Biochemist: The target is small ribosomal subunit protein bS18 from Katanobacteria: MAKKQKRKQPSQKTQNAALRTTCWFCDHDVTPDYKDPKTLGYFLTPRGRVLPRHITSVCASCQRGLAVQIKRARQLALIR

The starting nanobody, numbered sequentially, is: EVQLVESGGGLVQAGGSLRLSCVASGIISSYISMAWYRQPPGNERDWVATIFDGKPHYADSVKGRFTVSRDNAKNTLYLQMNSLEPEDTATYYCWDNGNRIWGQGTLVTVSS

Predicted complex (target, then binder):
């Protein structure tokens, strides 16, 4: 198993590292997805409100997608 | 099954220090988001500090006095509380965002 590397690595990942942000979604090549409520939960307060970007460092684009996917997950009772 | 157990609370004089621990039992697949909250007597649970993706964040009322940290090898979240004030009196709770569970709480009482 590759060691979990905080900044990730070379080749394709060198280009990705040059574009790398602090945004968790961009850093992990993950898109907000209502069908994955555990991942969405990382970005919610205990009461279910979306954590502000100054805590999560999520970029504006991913924040908009996250909000949409959280709303959808709530409508489908997949999260609170 | 994941459980969180807080410890380290107690009675301390104003200006003193305490370190709280929150030990996670069970399998934790990720430590992306964990936090400390506190509930003062007769009040609602208030946010104190969060570690998100290794980065600490603090409520304004505790900045510079409290430090949140995590030891992944021990599955433990810490809250170092310095320069304690009577207003810090509360039951302190650990919160794991990934599993969305609370600990049982540990009481901190700060006397003048």
């Amino acid at each position: 198993m590759a060691k979990k590397q905080k900044r990730k690595q070379p080749s394709q990942k060198t280009q990705n590292a040059a574009l790398r942000t602090t945004c968790w979604f961009c850093d992990h090549d993950v898109t907000p997805d209502y069908k994955d409520p555990k991942t969405l939960g990382y970005f919610l307060t205990p009461r279910g409100r979306v954590l502000p970007r100054h805590i999560t460092s999520v970029c504006a684009s991913c924040q908009r997608g996250l909000a949409v996917q959280i709303k959808r997950a709530r409508q489908l009772a997949l999260i609170r | 099954e994941v459980q969180l157990v807080e410890s380290g609370g107690g009675l301390v004089q104003a200006g003193g220090s305490l370190r709280l621990s929150c030990v996670a039992s069970g399998i934790i697949s990720s430590y992306i988001s964990m936090a400390w909250y506190r509930q003062p007597p007769g009040n609602e649970r208030d946010w104190v500090a969060t570690i998100f993706d290794g980065k600490p964040h603090y409520a304004d009322s505790v900045k510079g006095r409290f430090t949140v940290s995590r030891d992944n090898a021990k599955n433990t979240l810490y809250l170092q509380m310095n320069s304690l004030e009577p207003e810090d009196t509360a039951t302190y709770y650990c919160w794991d965002n990934g599993n969305r569970i609370w600990g049982q709480g540990t009481l901190v009482t700060v006397s003048s």

How does it sit?

Structural biologist: Its Ile32, Ser33 and Phe52 gather around the target's helical Tyr42, while Trp47 and His57 meet target Ile55. Its Tyr37, Trp95 and Trp102 surround the target's loop residue Pro46, and CDR3's Asn97 and Arg100 hydrogen-bond to nearby target backbone. All structures and binding changes here are computed from modelled interfaces, not measured.

Biochemist: What about the nanobody mutant with arginine in place of Ser33 and tyrosine in place of Phe52?

Structural biologist: The predicted effect is strongly negative. Both original residues touch target Tyr42, and the mutant has no reliable placement. Either enlargement could crowd the interface.

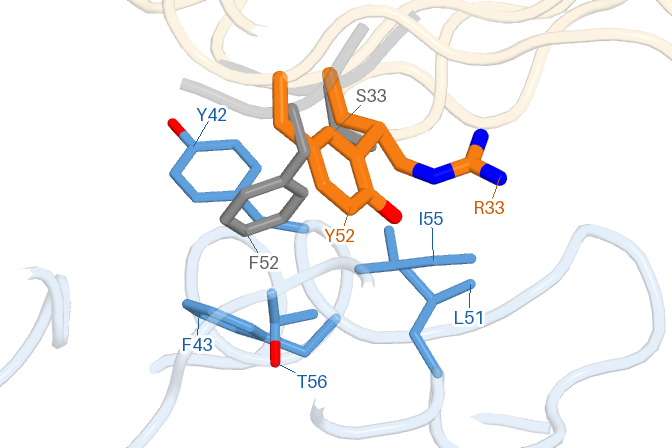
Tyr52 and Arg33, overlaid on the earlier pose near target Tyr42 and Phe43, with old side chains gray, new ones orange and target residues blue. In every panel, a dashed line is a polar contact in that particular model; the text follows the consensus of the predictions, so the two can differ.

Biochemist: Valine in place of Ser29, with threonine in place of Phe52?

Structural biologist: Negative, by prediction, and the pose becomes uncertain. Ser29 has no stable contact, so I suspect the lost ring, which covers target Tyr42, Phe43 and Thr56.

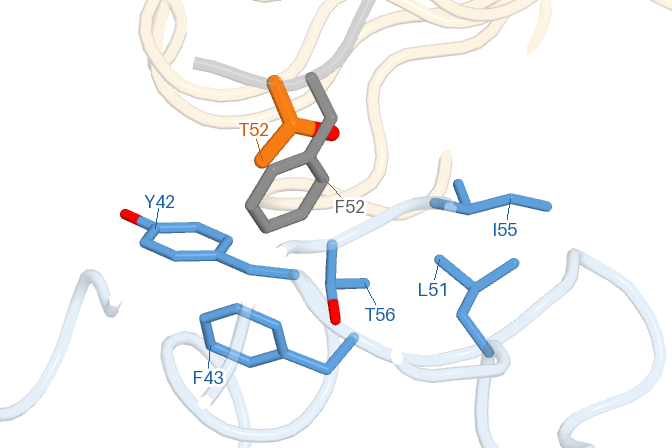
Threonine in place of Phe52, near target Tyr42, Phe43 and Thr56.

Biochemist: Tryptophan in place of Phe52, and serine in place of Gly98?

Structural biologist: The predicted effect is positive, making this the parent sequence. CDR2's larger ring leaves target Tyr42, reaches Leu51 and Ile55, and hydrogen-bonds to Thr56's backbone. CDR3's Ser98 rests against Tyr42, which glycine only grazes. Either could contribute.

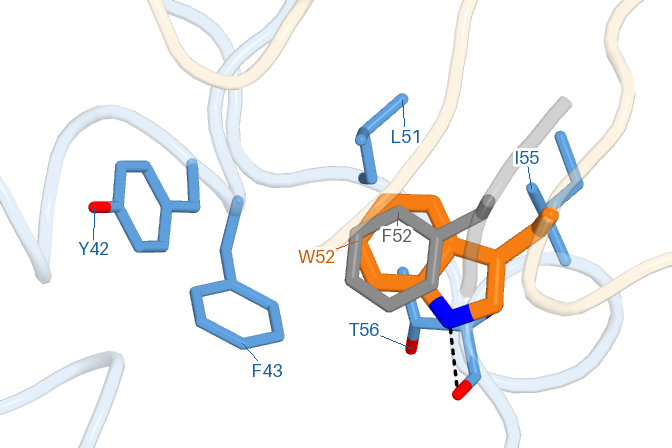
Tryptophan in place of Phe52, near target Phe43, Leu51, Ile55 and Thr56.

Biochemist: Phenylalanine in place of Trp95?

Structural biologist: That has a negative predicted effect. The smaller ring still meets target Pro46, but Asn97 loses its bond to target Tyr42, and Trp52 leaves target Leu51. Tryptophan's bulk may position the surrounding interface.

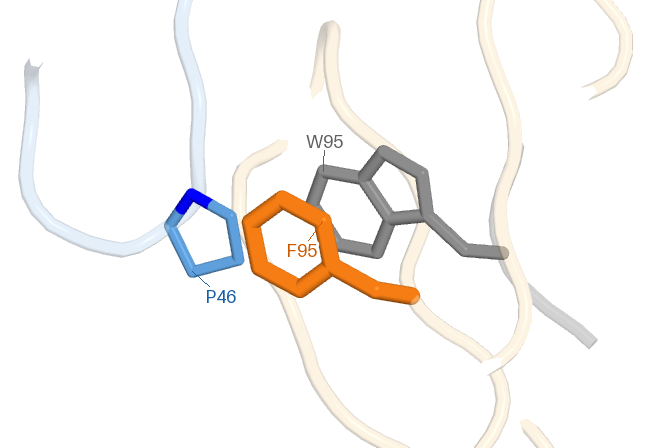
Phenylalanine in place of Trp95, beside target Pro46.

Biochemist: Asparagine in place of Asp53?

Structural biologist: The prediction is neutral. Neither CDR2 residue steadily touches the target, so the charge seems dispensable.

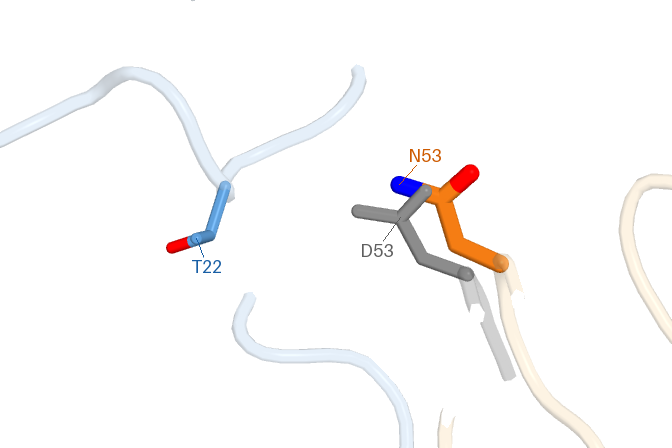
Asparagine in place of Asp53, near target Thr22.

Biochemist: Glycine in place of Ser33?

Structural biologist: A large positive predicted effect, and this becomes the parent sequence. Contacts don't explain it, since Ser33 by now has no steady partner and glycine gains none. Perhaps CDR1 gains room or backbone freedom.

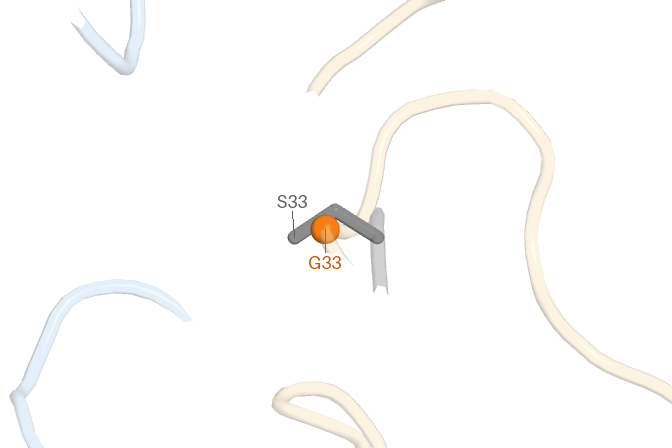
Glycine in place of Ser33, with no target residue close enough to draw.

Biochemist: Asparagine in place of Ser98, plus phenylalanine in place of Arg100?

Structural biologist: The predicted effect is sharply negative. Arg100 bonds to the backbone of target Gly41, Leu44 and Thr45; phenylalanine lies against that stretch but has no side-chain donor. Asn98 also only brushes target Tyr42.

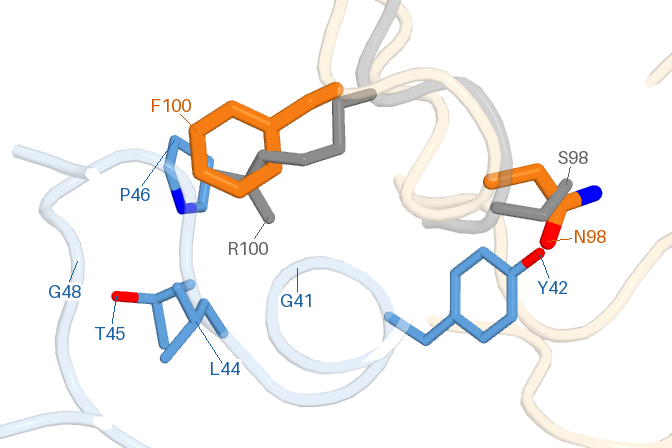
Phe100 and Asn98, near target Gly41, Tyr42, Leu44 and Thr45.

Biochemist: Valine in place of Asn97?

Structural biologist: Strongly negative in the model. Valine touches target Tyr42 but cannot reproduce the amide's bonds to the Tyr42 and Leu44 backbone. Nonpolar contact appears a poor substitute here.

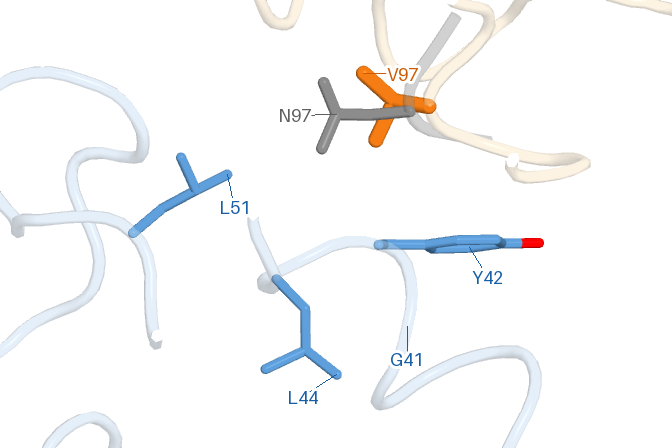
Valine in place of Asn97, near target Tyr42 and Leu44.

Biochemist: Serine in place of Ile32, with glycine in place of Ser98?

Structural biologist: Together their predicted effect is negative. Position 32 keeps target Tyr42 but loses Trp24, and Gly98 hardly reaches Tyr42. Both edits probably leave these rings less covered.

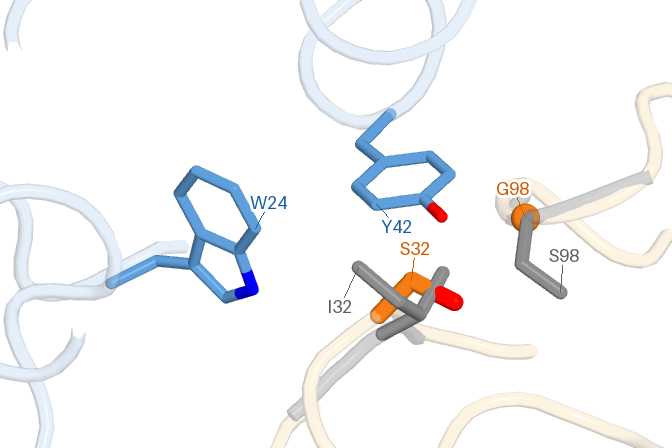
Ser32 and Gly98, near target Trp24 and Tyr42.

Biochemist: Histidine in place of Trp52, and valine in place of Ser98?

Structural biologist: The prediction comes out negative. Valine retains target Tyr42, but histidine loses Phe43, Leu51 and the Thr56 bond. Despite gains elsewhere, the smaller, more polar ring seems to underfill this hydrophobic patch.

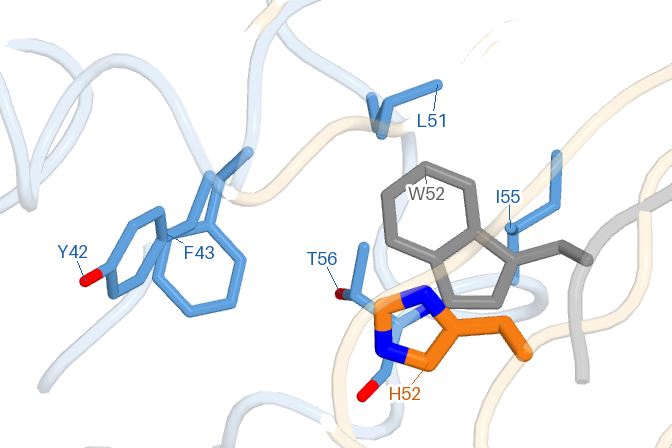
Histidine in place of Trp52, near target Phe43, Leu51 and Thr56.

Biochemist: Tryptophan in place of Tyr31, with isoleucine in place of Asp53?

Structural biologist: The predicted effect is neutral, so neither is kept. Position 31 loses a faint contact with target Trp24, and 53 moves from skimming target Thr22 to skimming Trp24. Both look peripheral.

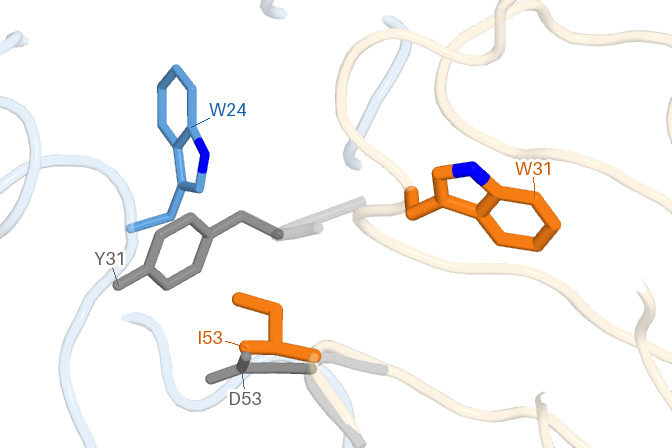
Trp31 and Ile53 near target Trp24, with the old binder overlaid on the new pose.

Biochemist: Isoleucine in place of Trp95, and serine in place of Asn97?

Structural biologist: A large negative predicted effect, with no dependable pose. The ring against target Pro46 and the amide bonding to target backbone both go, plausibly unmooring CDR3.

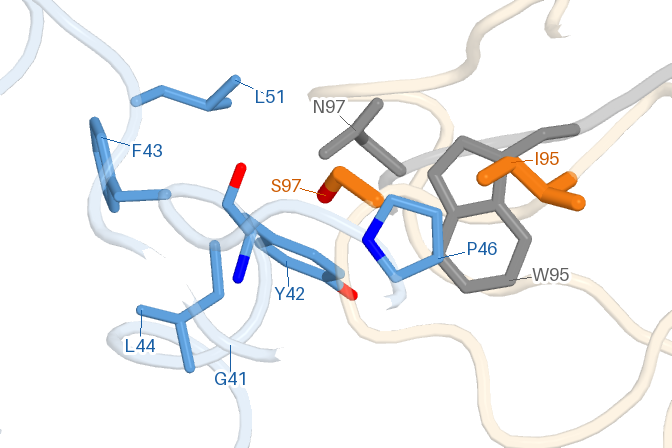
Ser97 and Ile95, near target Tyr42, Leu44 and Pro46.

Biochemist: Leucine in place of Tyr31?

Structural biologist: Essentially no predicted change. Only a glancing contact with target Trp24 disappears, so this CDR1 ring seems to contribute little.

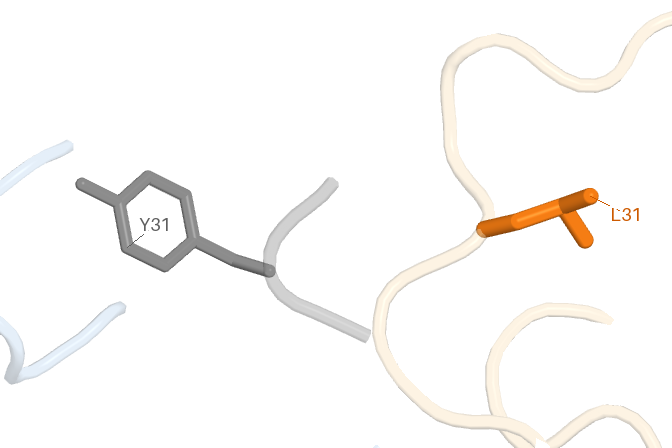
Leucine in place of Tyr31, with the old binder overlaid on the new pose and no target residue close enough to draw.

Biochemist: Histidine in place of Tyr31, plus tyrosine in place of Thr50?

Structural biologist: Here the predicted effect is positive, and both enter the parent sequence. His31 remains marginal, but CDR2's Tyr50 lies against target Leu51 and Ile55, where threonine scarcely reaches Ile55. Ile32 also gains target Phe43. The added hydrophobic contact at 50 is the likelier cause, though it isn't isolated.

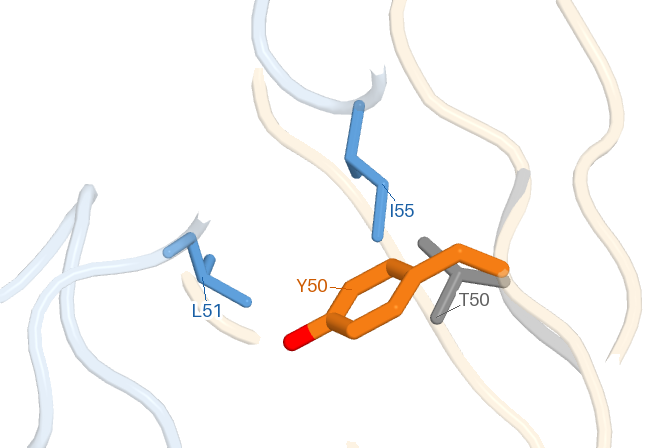
Tyrosine in place of Thr50, beside target Leu51 and Ile55.

Biochemist: Threonine in place of Asn97, with proline in place of Arg100?

Structural biologist: The model makes that heavily negative. Threonine keeps the bond to target Tyr42 but not Leu44, and proline, with no donor, loses all of arginine's contacts. CDR3's hold on the target backbone probably suffers.

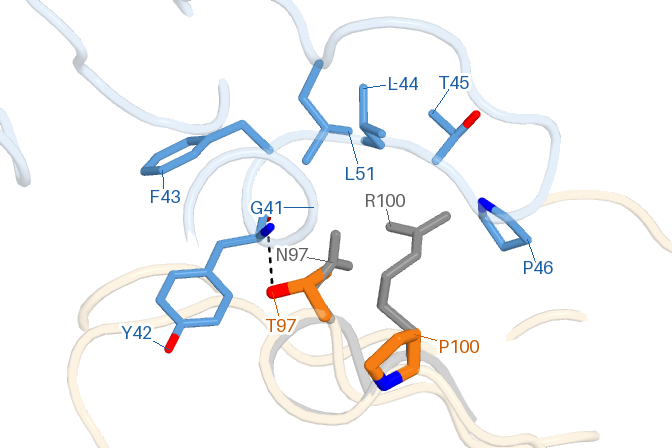
Thr97 and Pro100, near target Gly41, Tyr42, Leu44 and Thr45.

Biochemist: Aspartate in place of Tyr50?

Structural biologist: Its predicted effect is strongly negative. The nanobody adopts a different pose, with aspartate hydrogen-bonding to target His28. A short, charged group presumably suits Leu51 and Ile55 poorly.

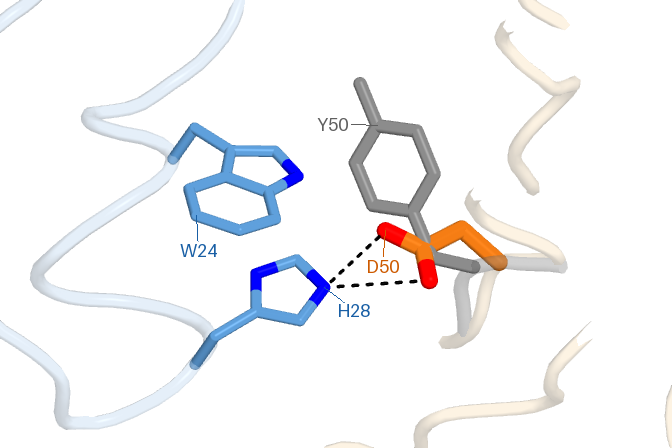
Aspartate in place of Tyr50, near target Trp24 and His28, with the old binder overlaid on the new pose.

Biochemist: Tryptophan in place of Tyr50?

Structural biologist: The predicted effect is negative. It contacts target Leu51 and Ile55 as tyrosine does, so contacts don't reveal why. The wider ring may fit less comfortably.

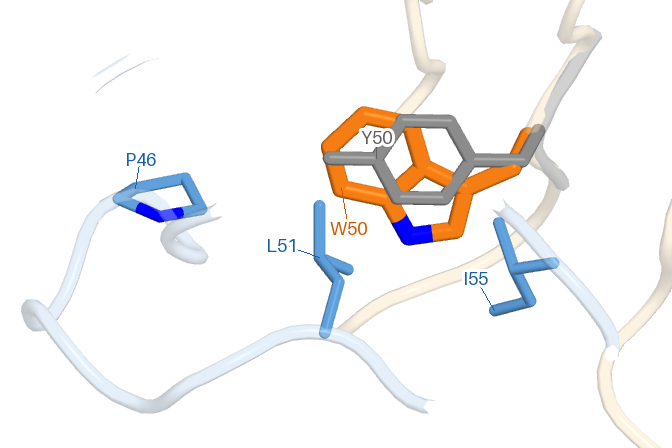
Tryptophan in place of Tyr50, near target Pro46, Leu51 and Ile55.

Biochemist: Tyrosine in place of His31, and phenylalanine in place of Trp52?

Structural biologist: Strongly negative, as predicted effects go. Position 31 loses only a light touch on target Trp24, while Phe52 keeps tryptophan's partners, so contacts explain little. Since 31 tolerates other edits, I suspect the reduced ring surface at 52.

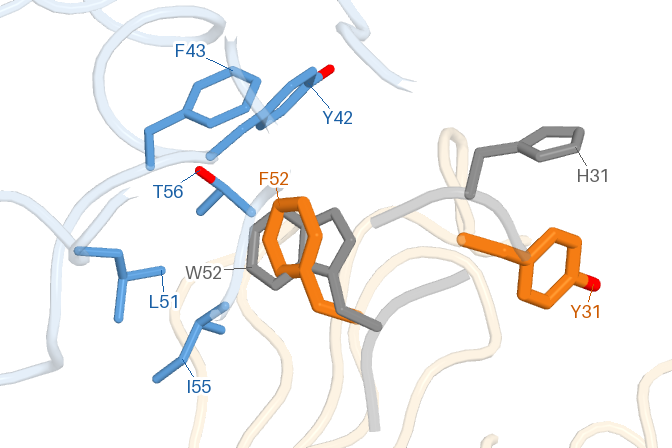
Phe52 and Tyr31, with target Phe43, Leu51, Ile55 and Thr56.

Biochemist: Arginine in place of Tyr50, with serine in place of Asp53?

Structural biologist: This mutant's predicted effect is negative. Arginine only skims target Leu51 and Ile55, and position 53 loses a faint contact with target Arg20. Losing tyrosine's flat, nonpolar face probably matters more.

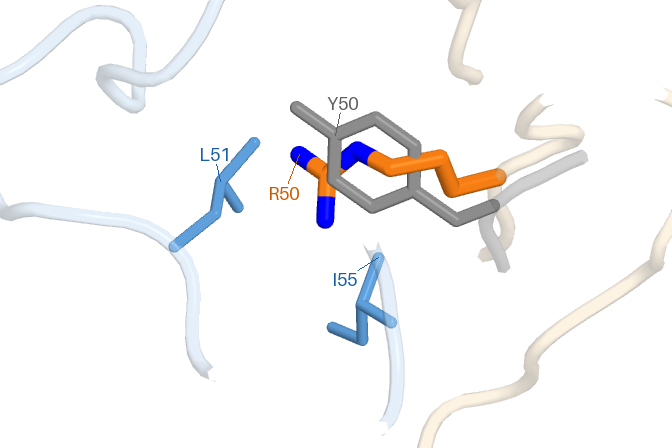
Arginine in place of Tyr50, near target Leu51 and Ile55.

Biochemist: Which design is best overall?

Structural biologist: The one carrying His31, Gly33, Tyr50, Trp52 and Ser98: EVQLVESGGGLVQAGGSLRLSCVASGIISSHIGMAWYRQPPGNERDWVAYIWDGKPHYADSVKGRFTVSRDNAKNTLYLQMNSLEPEDTATYYCWDNSNRIWGQGTLVTVSS

Its predicted effect relative to the start is strongly positive. The modelled interface is confident and includes a salt bridge from framework Glu44 to target Arg47.

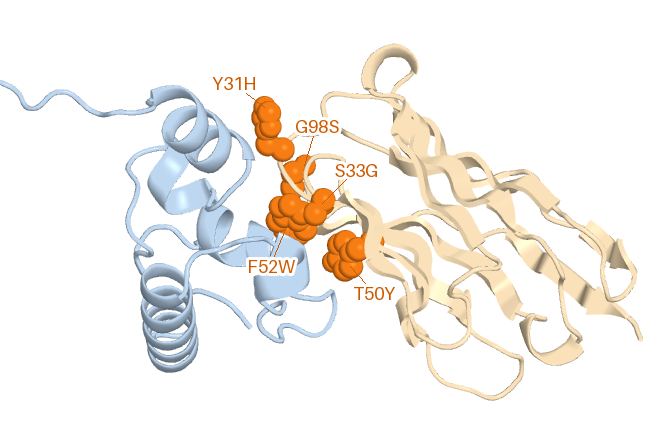
The final complex, with the target pale blue, the binder pale orange and side chains that differ from the start as orange spheres.

Biochemist: So what does this target want from a binder?

Structural biologist: The predictions favor well-fitted aromatics on its hydrophobic patch around Phe43, Leu51 and Ile55: tyrosine at binder position 50 and tryptophan at 52. They favor Trp95 against target Pro46, Ile32 against target Trp24 and Tyr42, serine at 98 and glycine at 33. The target backbone from Gly41 to Thr45 calls for hydrogen-bonding side chains, supplied by Asn97 and Arg100. Binder positions 31 and 53 look tolerant. The predictions argue against charge or extra bulk at 50, smaller residues at 52 or 95, and trading CDR3's backbone bonds for nonpolar contact.